# Fitting a helical minibinder to a helical target surface

An exposed protein helix offers few deep pockets. A binder has to cover its hydrophobic side chains while accommodating the charged and polar groups among them, which are costly to strip of water. That is the problem on this surface of a cytokinin riboside 5'-monophosphate phosphoribohydrolase from Bacteroidota, approached here with a 73-residue minibinder.

Target sequence: MRLNSLKISDIMKQESQKIFFEAKRDLSDEIRDSFKIMADLWEGIAAFQEINNCVTVYGSARFQEGHKYYELARAMGKKLAENGFTVMTGGGPGVMEAANRGAKEGGGTSLGCNIVLPFEQKPNPYVDKMVEFDFFFTRKTILRKNSLAYVLMPGGLGTMDEIFEVLTLVQTKKLPHRPIVCLGKNYWEKLSNFIRDTMIQEGTISEEDLSLMLLTDNTDEAVEYIKSHIIKKT

Starting binder: MSDTEEEKEERKRRRDEKLLELLAEGMEFQQETVRLLEENRGNGKKRLEIIQAQIAAIYGFMAKHDQIVEEAK

Computed backbone of the complex, before any changes:
Amino acid sequence: MRLNSLKISDIMKQESQKIFFEAKRDLSDEIRDSFKIMADLWEGIAAFQEINNCVTVYGSARFQEGHKYYELARAMGKKLAENGFTVMTGGGPGVMEAANRGAKEGGGTSLGCNIVLPFEQKPNPYVDKMVEFDFFFTRKTILRKNSLAYVLMPGGLGTMDEIFEVLTLVQTKKLPHRPIVCLGKNYWEKLSNFIRDTMIQEGTISEEDLSLMLLTDNTDEAVEYIKSHIIKKT
Amino acid sequence: MSDTEEEKEERKRRRDEKLLELLAEGMEFQQETVRLLEENRGNGKKRLEIIQAQIAAIYGFMAKHDQIVEEAK
């Protein structure tokens, strides 16, 4: 009986991140990792340098085919592709698979940015081009760098990490002000209320920081919102 | 004959100096890559070749790093 490859890969990913962020590291490890970080970034730049019409879809790796959020992500990927957008995800299962699958069903290009695992990669089968990264933070950088817009599907802590990093970068003007669409109104309701009723009220963010965000369940509305708010580089 | 703690520290210091010089070489190579990309704006094929050369150089610097570490043991 083989060990569960997902369990082993989770352990290996945690060990890698721990080692990099440890307070006491040998200088040789620091320099080695600096080169690996550069390699990750240049690999992503090379692979995606000609992408100019991309939308990144974030969401949980856990929802299976038939789940309402899987099917919503699949419909969104298809709608994006039918409207001429390339769809990029983290390249894994769940929402990522659904969005990539929908993109192929809509006749479009499907891209992925996955994390390197020691034994087995679990990329979904609906990705036309996949780039693998040694670090989570370089993967996150490439996921958001090449996209005109972002679609946020329901997800766990990894999804929240990606979402809040995008929002922070927009707020601090380190990322262009790009449209952000949250699909799954019921899923996002309590977070939306916290942002509006607590964070804005206490002044830790402003209404302007949220000005290009849309919360909807309607994929047609989502695509029209993206089309009306993107700024394409000529 | 076993190394003293002072001798081990000196080898590590010399190793680290070489590794920092290597990192500086990598940074200089990247500056040249940026210059070449600027010179070749609008030439997508040439720019991809330049980026691929940068990637190959990085892996070369990693191999040299590993050699320096091994030689210092």

All structures here are computed, and every binding effect is a prediction, not a measurement. Each round is compared with the reference, the best design so far, beginning with the starting binder.

## Round 1: positions 20, 58 and 61

Predicted effect on affinity of valine in place of Leu20, glycine in place of Ile58 and glutamine in place of Phe61: detrimental. In the reference, Leu20 touches target Leu27 and Ile31, Phe61 meets Phe35, and Ile58 nestles among Phe35, Met38, Ala39 and Trp42. The variant has no reliable pose, plausibly because so much hydrophobic surface disappears at once.

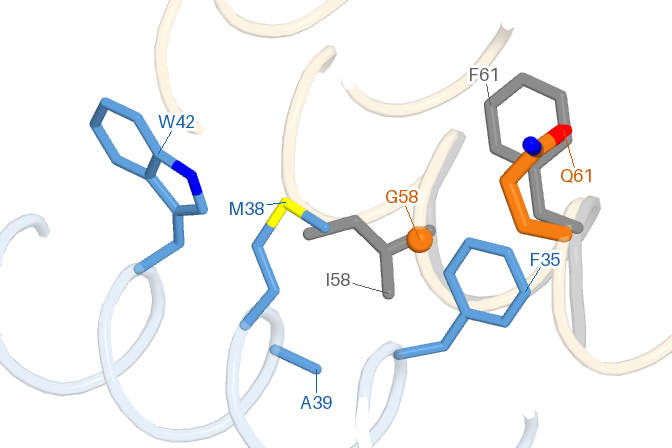
Glycine at 58 and glutamine at 61 near target Phe35, Met38, Ala39 and Trp42, with old side chains gray, new ones orange and target residues blue. Only one of the repeated predictions is pictured each time, with dashes for its possible hydrogen bonds; only those that persist from model to model count as bonds in the text.

## Round 2: position 19

Modelling places methionine in place of Leu19 below the reference. The leucine, on the binder's first helix, rests against target Ser28. Methionine is more flexible and may cost more to immobilize, but its placement is too uncertain to tell.

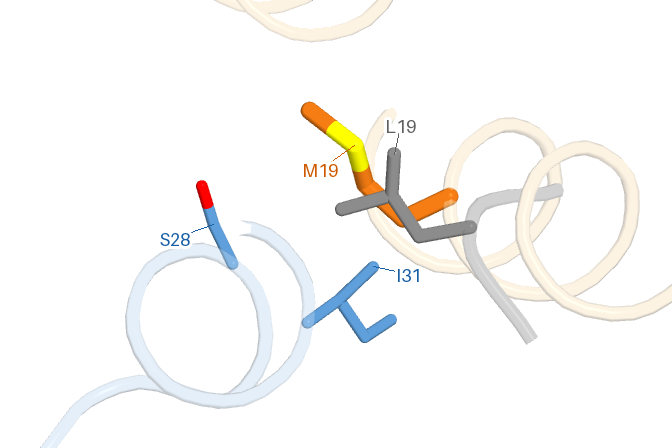
Methionine at 19 beside target Ser28 and Ile31.

## Round 3: positions 21, 43 and 73

Alanine in place of Glu21, aspartate in place of Asn43 and arginine in place of Lys73 leave the binder's predicted hold looser. None of the original residues steadily touches the target, and the variant lacks a dependable pose, so contacts do not explain the result.

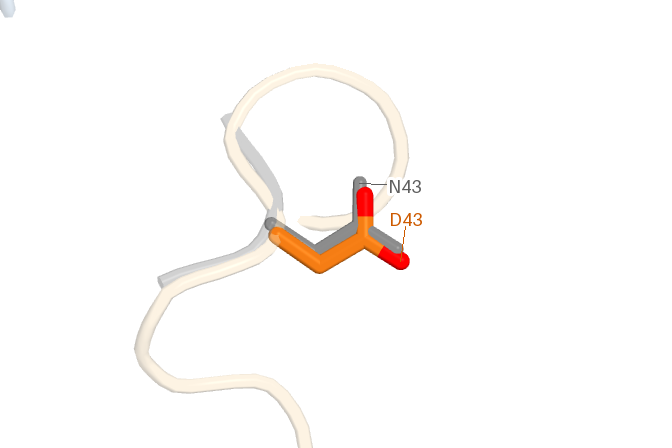
Aspartate at binder position 43, with no target residue close enough to draw.

## Round 4: positions 55 and 66

With phenylalanine in place of both Ile55 and Asp66, the modelled complex seems more loosely bound. On the second helix, Ile55 lies against target Trp42 and Glu43, while Asp66 forms a salt bridge with Arg32. No clear pose emerges. One ring may crowd its neighbours, and the other cannot pair with a charge.

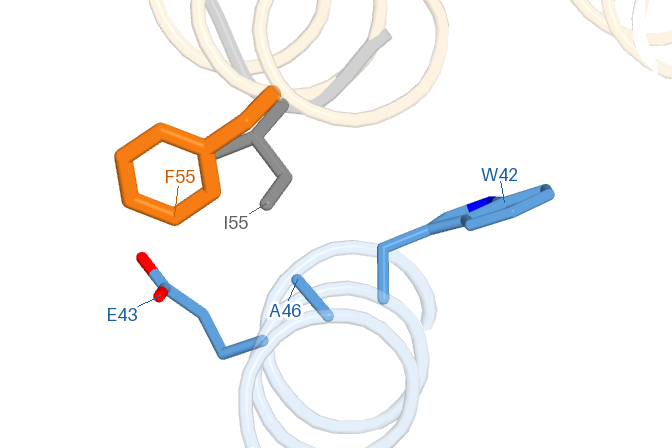
Phenylalanine at 55, overlaid on the reference pose, with target Trp42, Glu43 and Ala46.

## Round 5: position 54

The variant with aspartate in place of Gln54 is predicted to bind worse. Glutamine leans on target Trp42, whereas the variant finds no convincing placement. A shorter, charged side chain probably covers the ring poorly, and aspartate is also less comfortable in a helix.

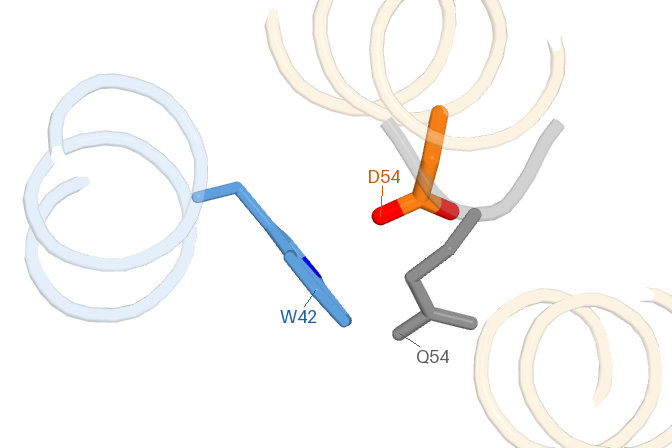
Aspartate at 54 beside target Trp42.

## Round 6: positions 30 and 58

Expected effect on affinity of leucine in place of Gln30 and valine in place of Ile58: unfavorable. Gln30 hydrogen-bonds to target Trp42, which leucine's side chain cannot do, and valine brings less bulk to the patch around Phe35 and Met38. Either loss could matter, and the new pose is uncertain.

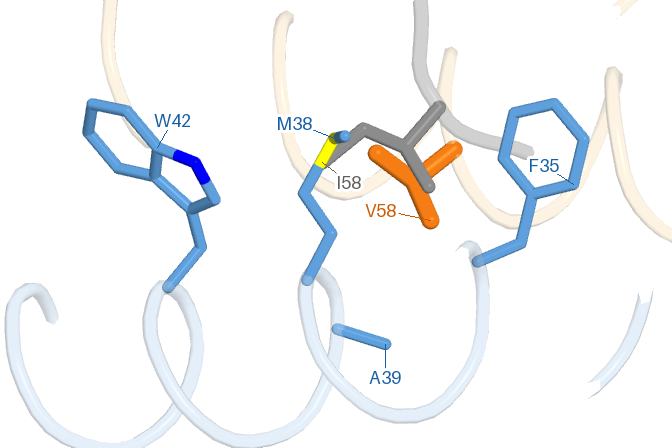
Valine at 58 among target Phe35, Met38, Ala39 and Trp42.

## Round 7: positions 15 and 16

The calculation puts lysine in place of Arg15, with tyrosine in place of Asp16, below the reference. Arg15 forms a salt bridge with target Asp26, while Asp16 touches Leu27 and sits near that same negative charge. Keeping the positive charge and removing a repulsion looks sensible, but with no trustworthy pose the loss remains unexplained.

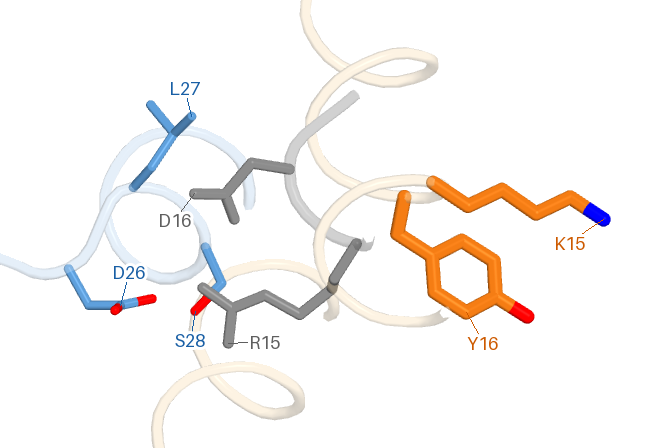
Lysine at 15 and tyrosine at 16, overlaid on the reference pose, with target Asp26, Leu27 and Ser28.

## Round 8: positions 31 and 65

Arginine in place of Gln31 and leucine in place of His65 make the predicted hold far tighter. Binder position 31 has no steady contact before or after. Histidine hydrogen-bonds to the backbone of target Ser28 and touches Ser28, Ile31 and Arg32. Leucine gives up Ser28, keeps Ile31 and Arg32, and reaches Phe35.

Elsewhere, binder Lys12 loses its salt bridge to target Asp26, Asp16 no longer lies close to that like charge, and Leu20 leaves target Ile31. Better hydrophobic burial at 65 is the likeliest explanation, although neither change is tested alone. Both enter the reference.

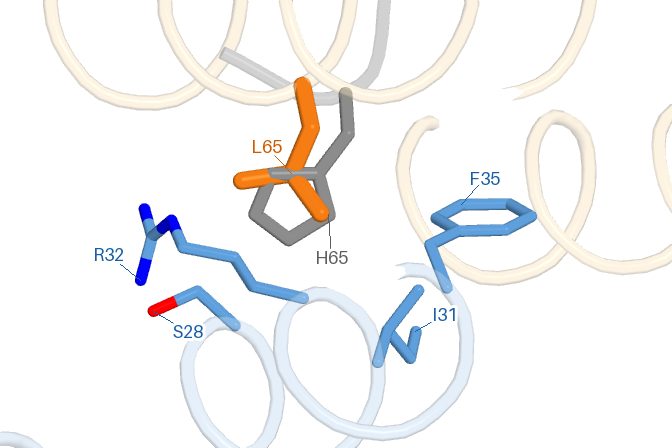
Leucine at 65 with target Ser28, Ile31, Arg32 and Phe35.

## Round 9: position 30

With glutamate in place of Gln30, the computed complex seems more tightly bound. Both residues touch target Met38 and Trp42 and hydrogen-bond to the tryptophan. The contacts are the same, so the gain may come from a carboxylate being a stronger acceptor for the indole NH. Glu30 is carried forward.

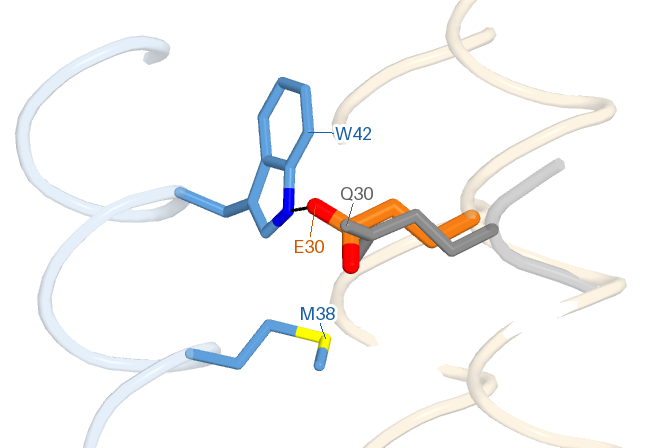
Glutamate at 30 beside target Met38 and Trp42.

## Round 10: position 48

The variant with glutamine in place of Leu48 is predicted to bind about as well. Leucine's contact with target Ala46 gives way to a glancing one with Gln49, while binder Ile58 picks up Trp42. This edge position seems to tolerate either chemistry, and the reference stays.

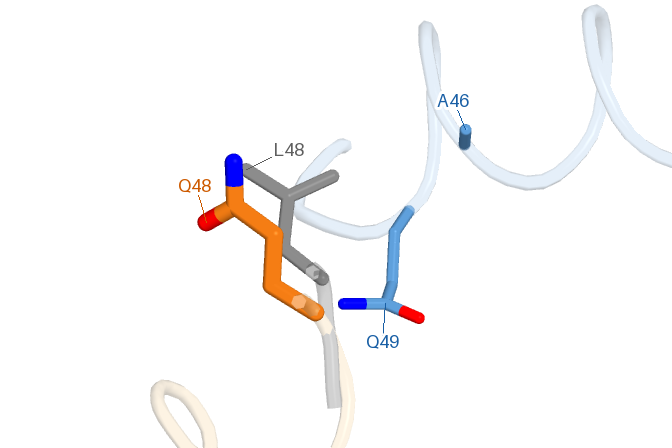
Glutamine at 48 near target Ala46 and Gln49.

## Round 11: position 15

Predicted effect on affinity of isoleucine in place of Arg15: detrimental. The salt bridge to target Asp26 disappears, and isoleucine finds no lasting partner. Binder Ile58 again gains Trp42, but that apparently cannot offset the lost charge pair.

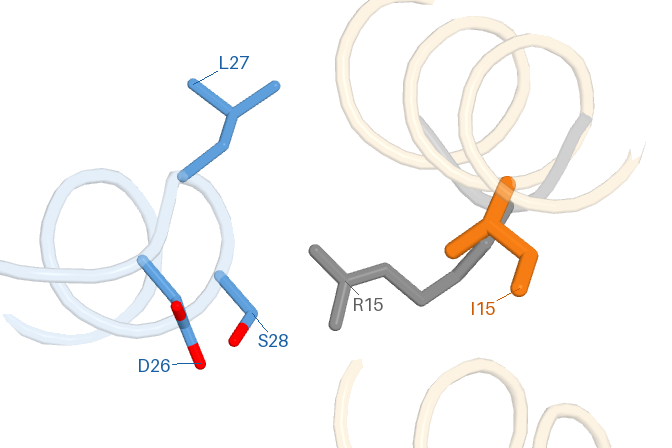
Isoleucine at 15 near target Asp26, Leu27 and Ser28.

## Round 12: positions 51 and 58

Modelling places lysine in place of Ile51, with valine in place of Ile58, far below the reference. Lysine keeps target Trp42 and Ala46, adds Ile45 and hydrogen-bonds to Gln49. Valine retains Phe35, Met38 and Ala39, and binder Tyr59 gains packing against Glu43.

However, binder Glu30 loses both its hydrogen bond and its packing with Trp42. That loss, a charge on a hydrophobic patch, or valine's smaller size could each contribute. Added contacts need not mean a better interface.

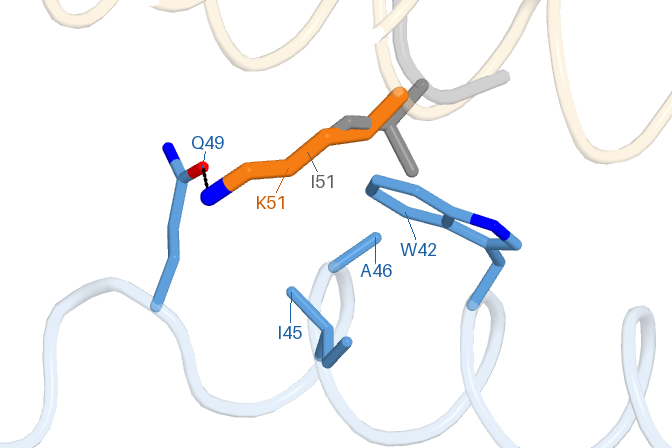
Lysine at 51 with target Trp42, Ile45, Ala46 and Gln49.

## Round 13: positions 37, 48 and 55

Methionine in place of Leu37, glutamine in place of Leu48 and leucine in place of Ile55 tighten the predicted hold. Leu37 rests on target Trp42, while methionine only grazes it and Gln49. Gln48 now hydrogen-bonds to the backbone of Ala46 and lies against Gln49. Leu55 keeps isoleucine's partners, Trp42 and Glu43.

Nearby, binder Ile51 gains target Ile45 and Ile58 gains Trp42, though Glu30 stops packing on that ring. Since Gln48 alone makes little difference, the gain probably needs at least one of the other changes, perhaps through repacking around Trp42. All three join the reference.

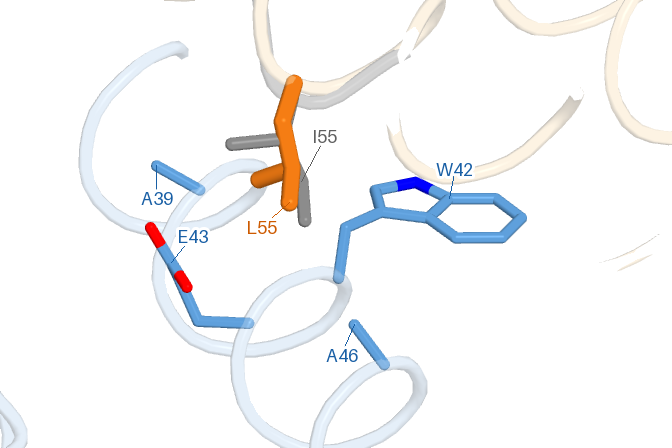
Leucine at 55, with the old binder overlaid on the new pose, near target Ala39, Trp42, Glu43 and Ala46.

## Round 14: positions 32 and 34

With asparagine in place of Glu32 and isoleucine in place of Val34, the modelled complex seems just as tightly bound. Binder position 32 stays clear of the interface, and the larger isoleucine merely brushes target Trp42, as valine does. Neither change is kept.

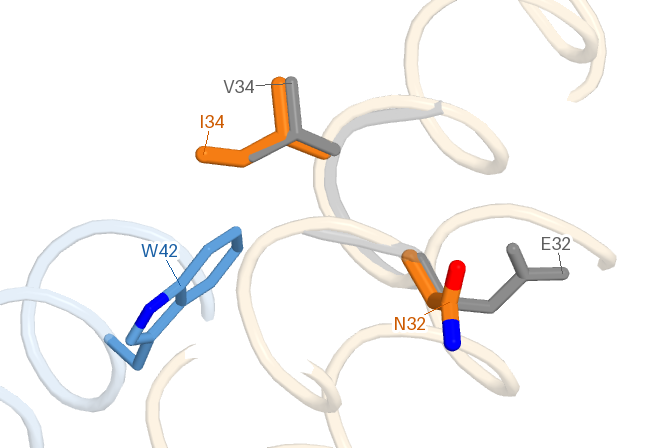
Asparagine at 32 and isoleucine at 34, with target Trp42.

## Round 15: position 32

The variant with only asparagine in place of Glu32 is expected to bind about as well as the reference, which stands. Neither side chain steadily touches the target, so this charge appears dispensable.

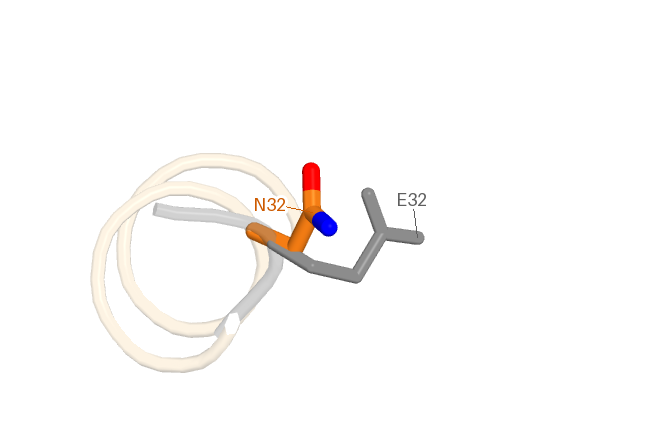
Asparagine at binder position 32, with no target residue close enough to draw.

## Round 16: positions 54 and 62

Predicted effect on affinity of isoleucine in place of Gln54 and valine in place of Met62: strongly detrimental. Gln54 lies against target Trp42, and Met62 spans Phe35 and Lys36. The variant cannot be placed reliably. Both replacements are shorter and branch near the backbone, so they may lose reach and strain the helix.

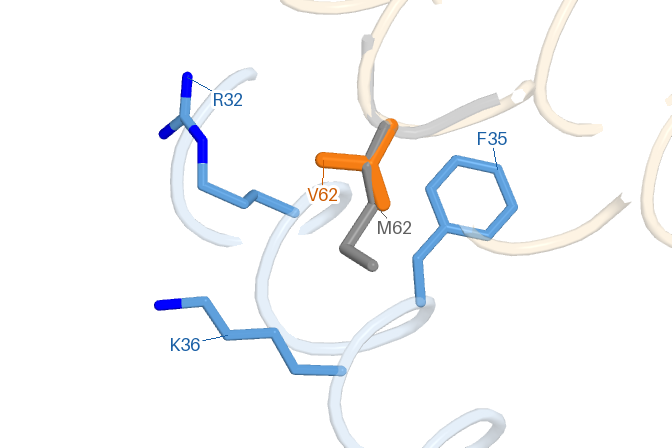
Valine at 62, overlaid on the reference pose, with target Arg32, Phe35 and Lys36.

## What this target wants

The best design is the reference from round 13, carrying Glu30, Arg31, Met37, Gln48, Leu55 and Leu65. It has a confidently modelled interface and is predicted to bind far better than the starting binder.

Final binder: MSDTEEEKEERKRRRDEKLLELLAEGMEFERETVRLMEENRGNGKKRQEIIQAQLAAIYGFMAKLDQIVEEAK

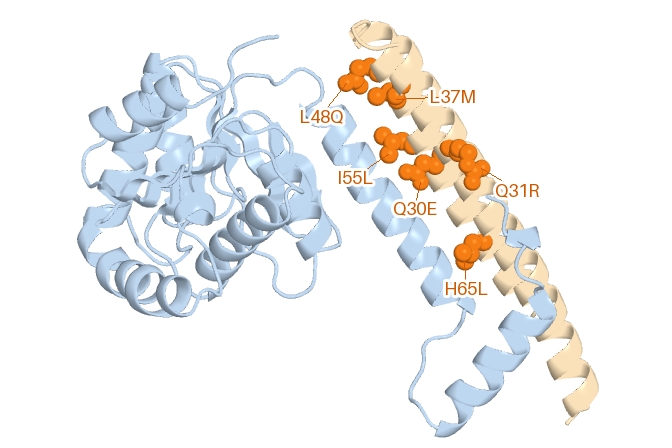
The final complex, with the target pale blue, the binder pale orange and side chains that differ from the start as orange spheres.

The predictions favor hydrophobic cover along the target's Ile31, Phe35, Met38 and Trp42. The binder's second helix supplies most of it through Ile51, Leu55, Ile58, Phe61, Met62 and Leu65, supported by leucines 19, 20, 22 and 23 on the first helix. Around target Trp42, they favor an acceptor at binder position 30, preferably glutamate, and glutamine at 54.

Polar partners line the margins: binder Arg15 with target Asp26, Asp66 with Arg32, Tyr59 with Glu43, and Gln48 with the Ala46 backbone. Binder positions 32 and 48 appear tolerant.

The predictions argue against isoleucine at 15, methionine at 19 and aspartate at 54. With less certainty, because these changes come in combinations, they also discourage shrinking 58 or 62, putting a charge at 51, and placing aromatic rings at 55 and 66.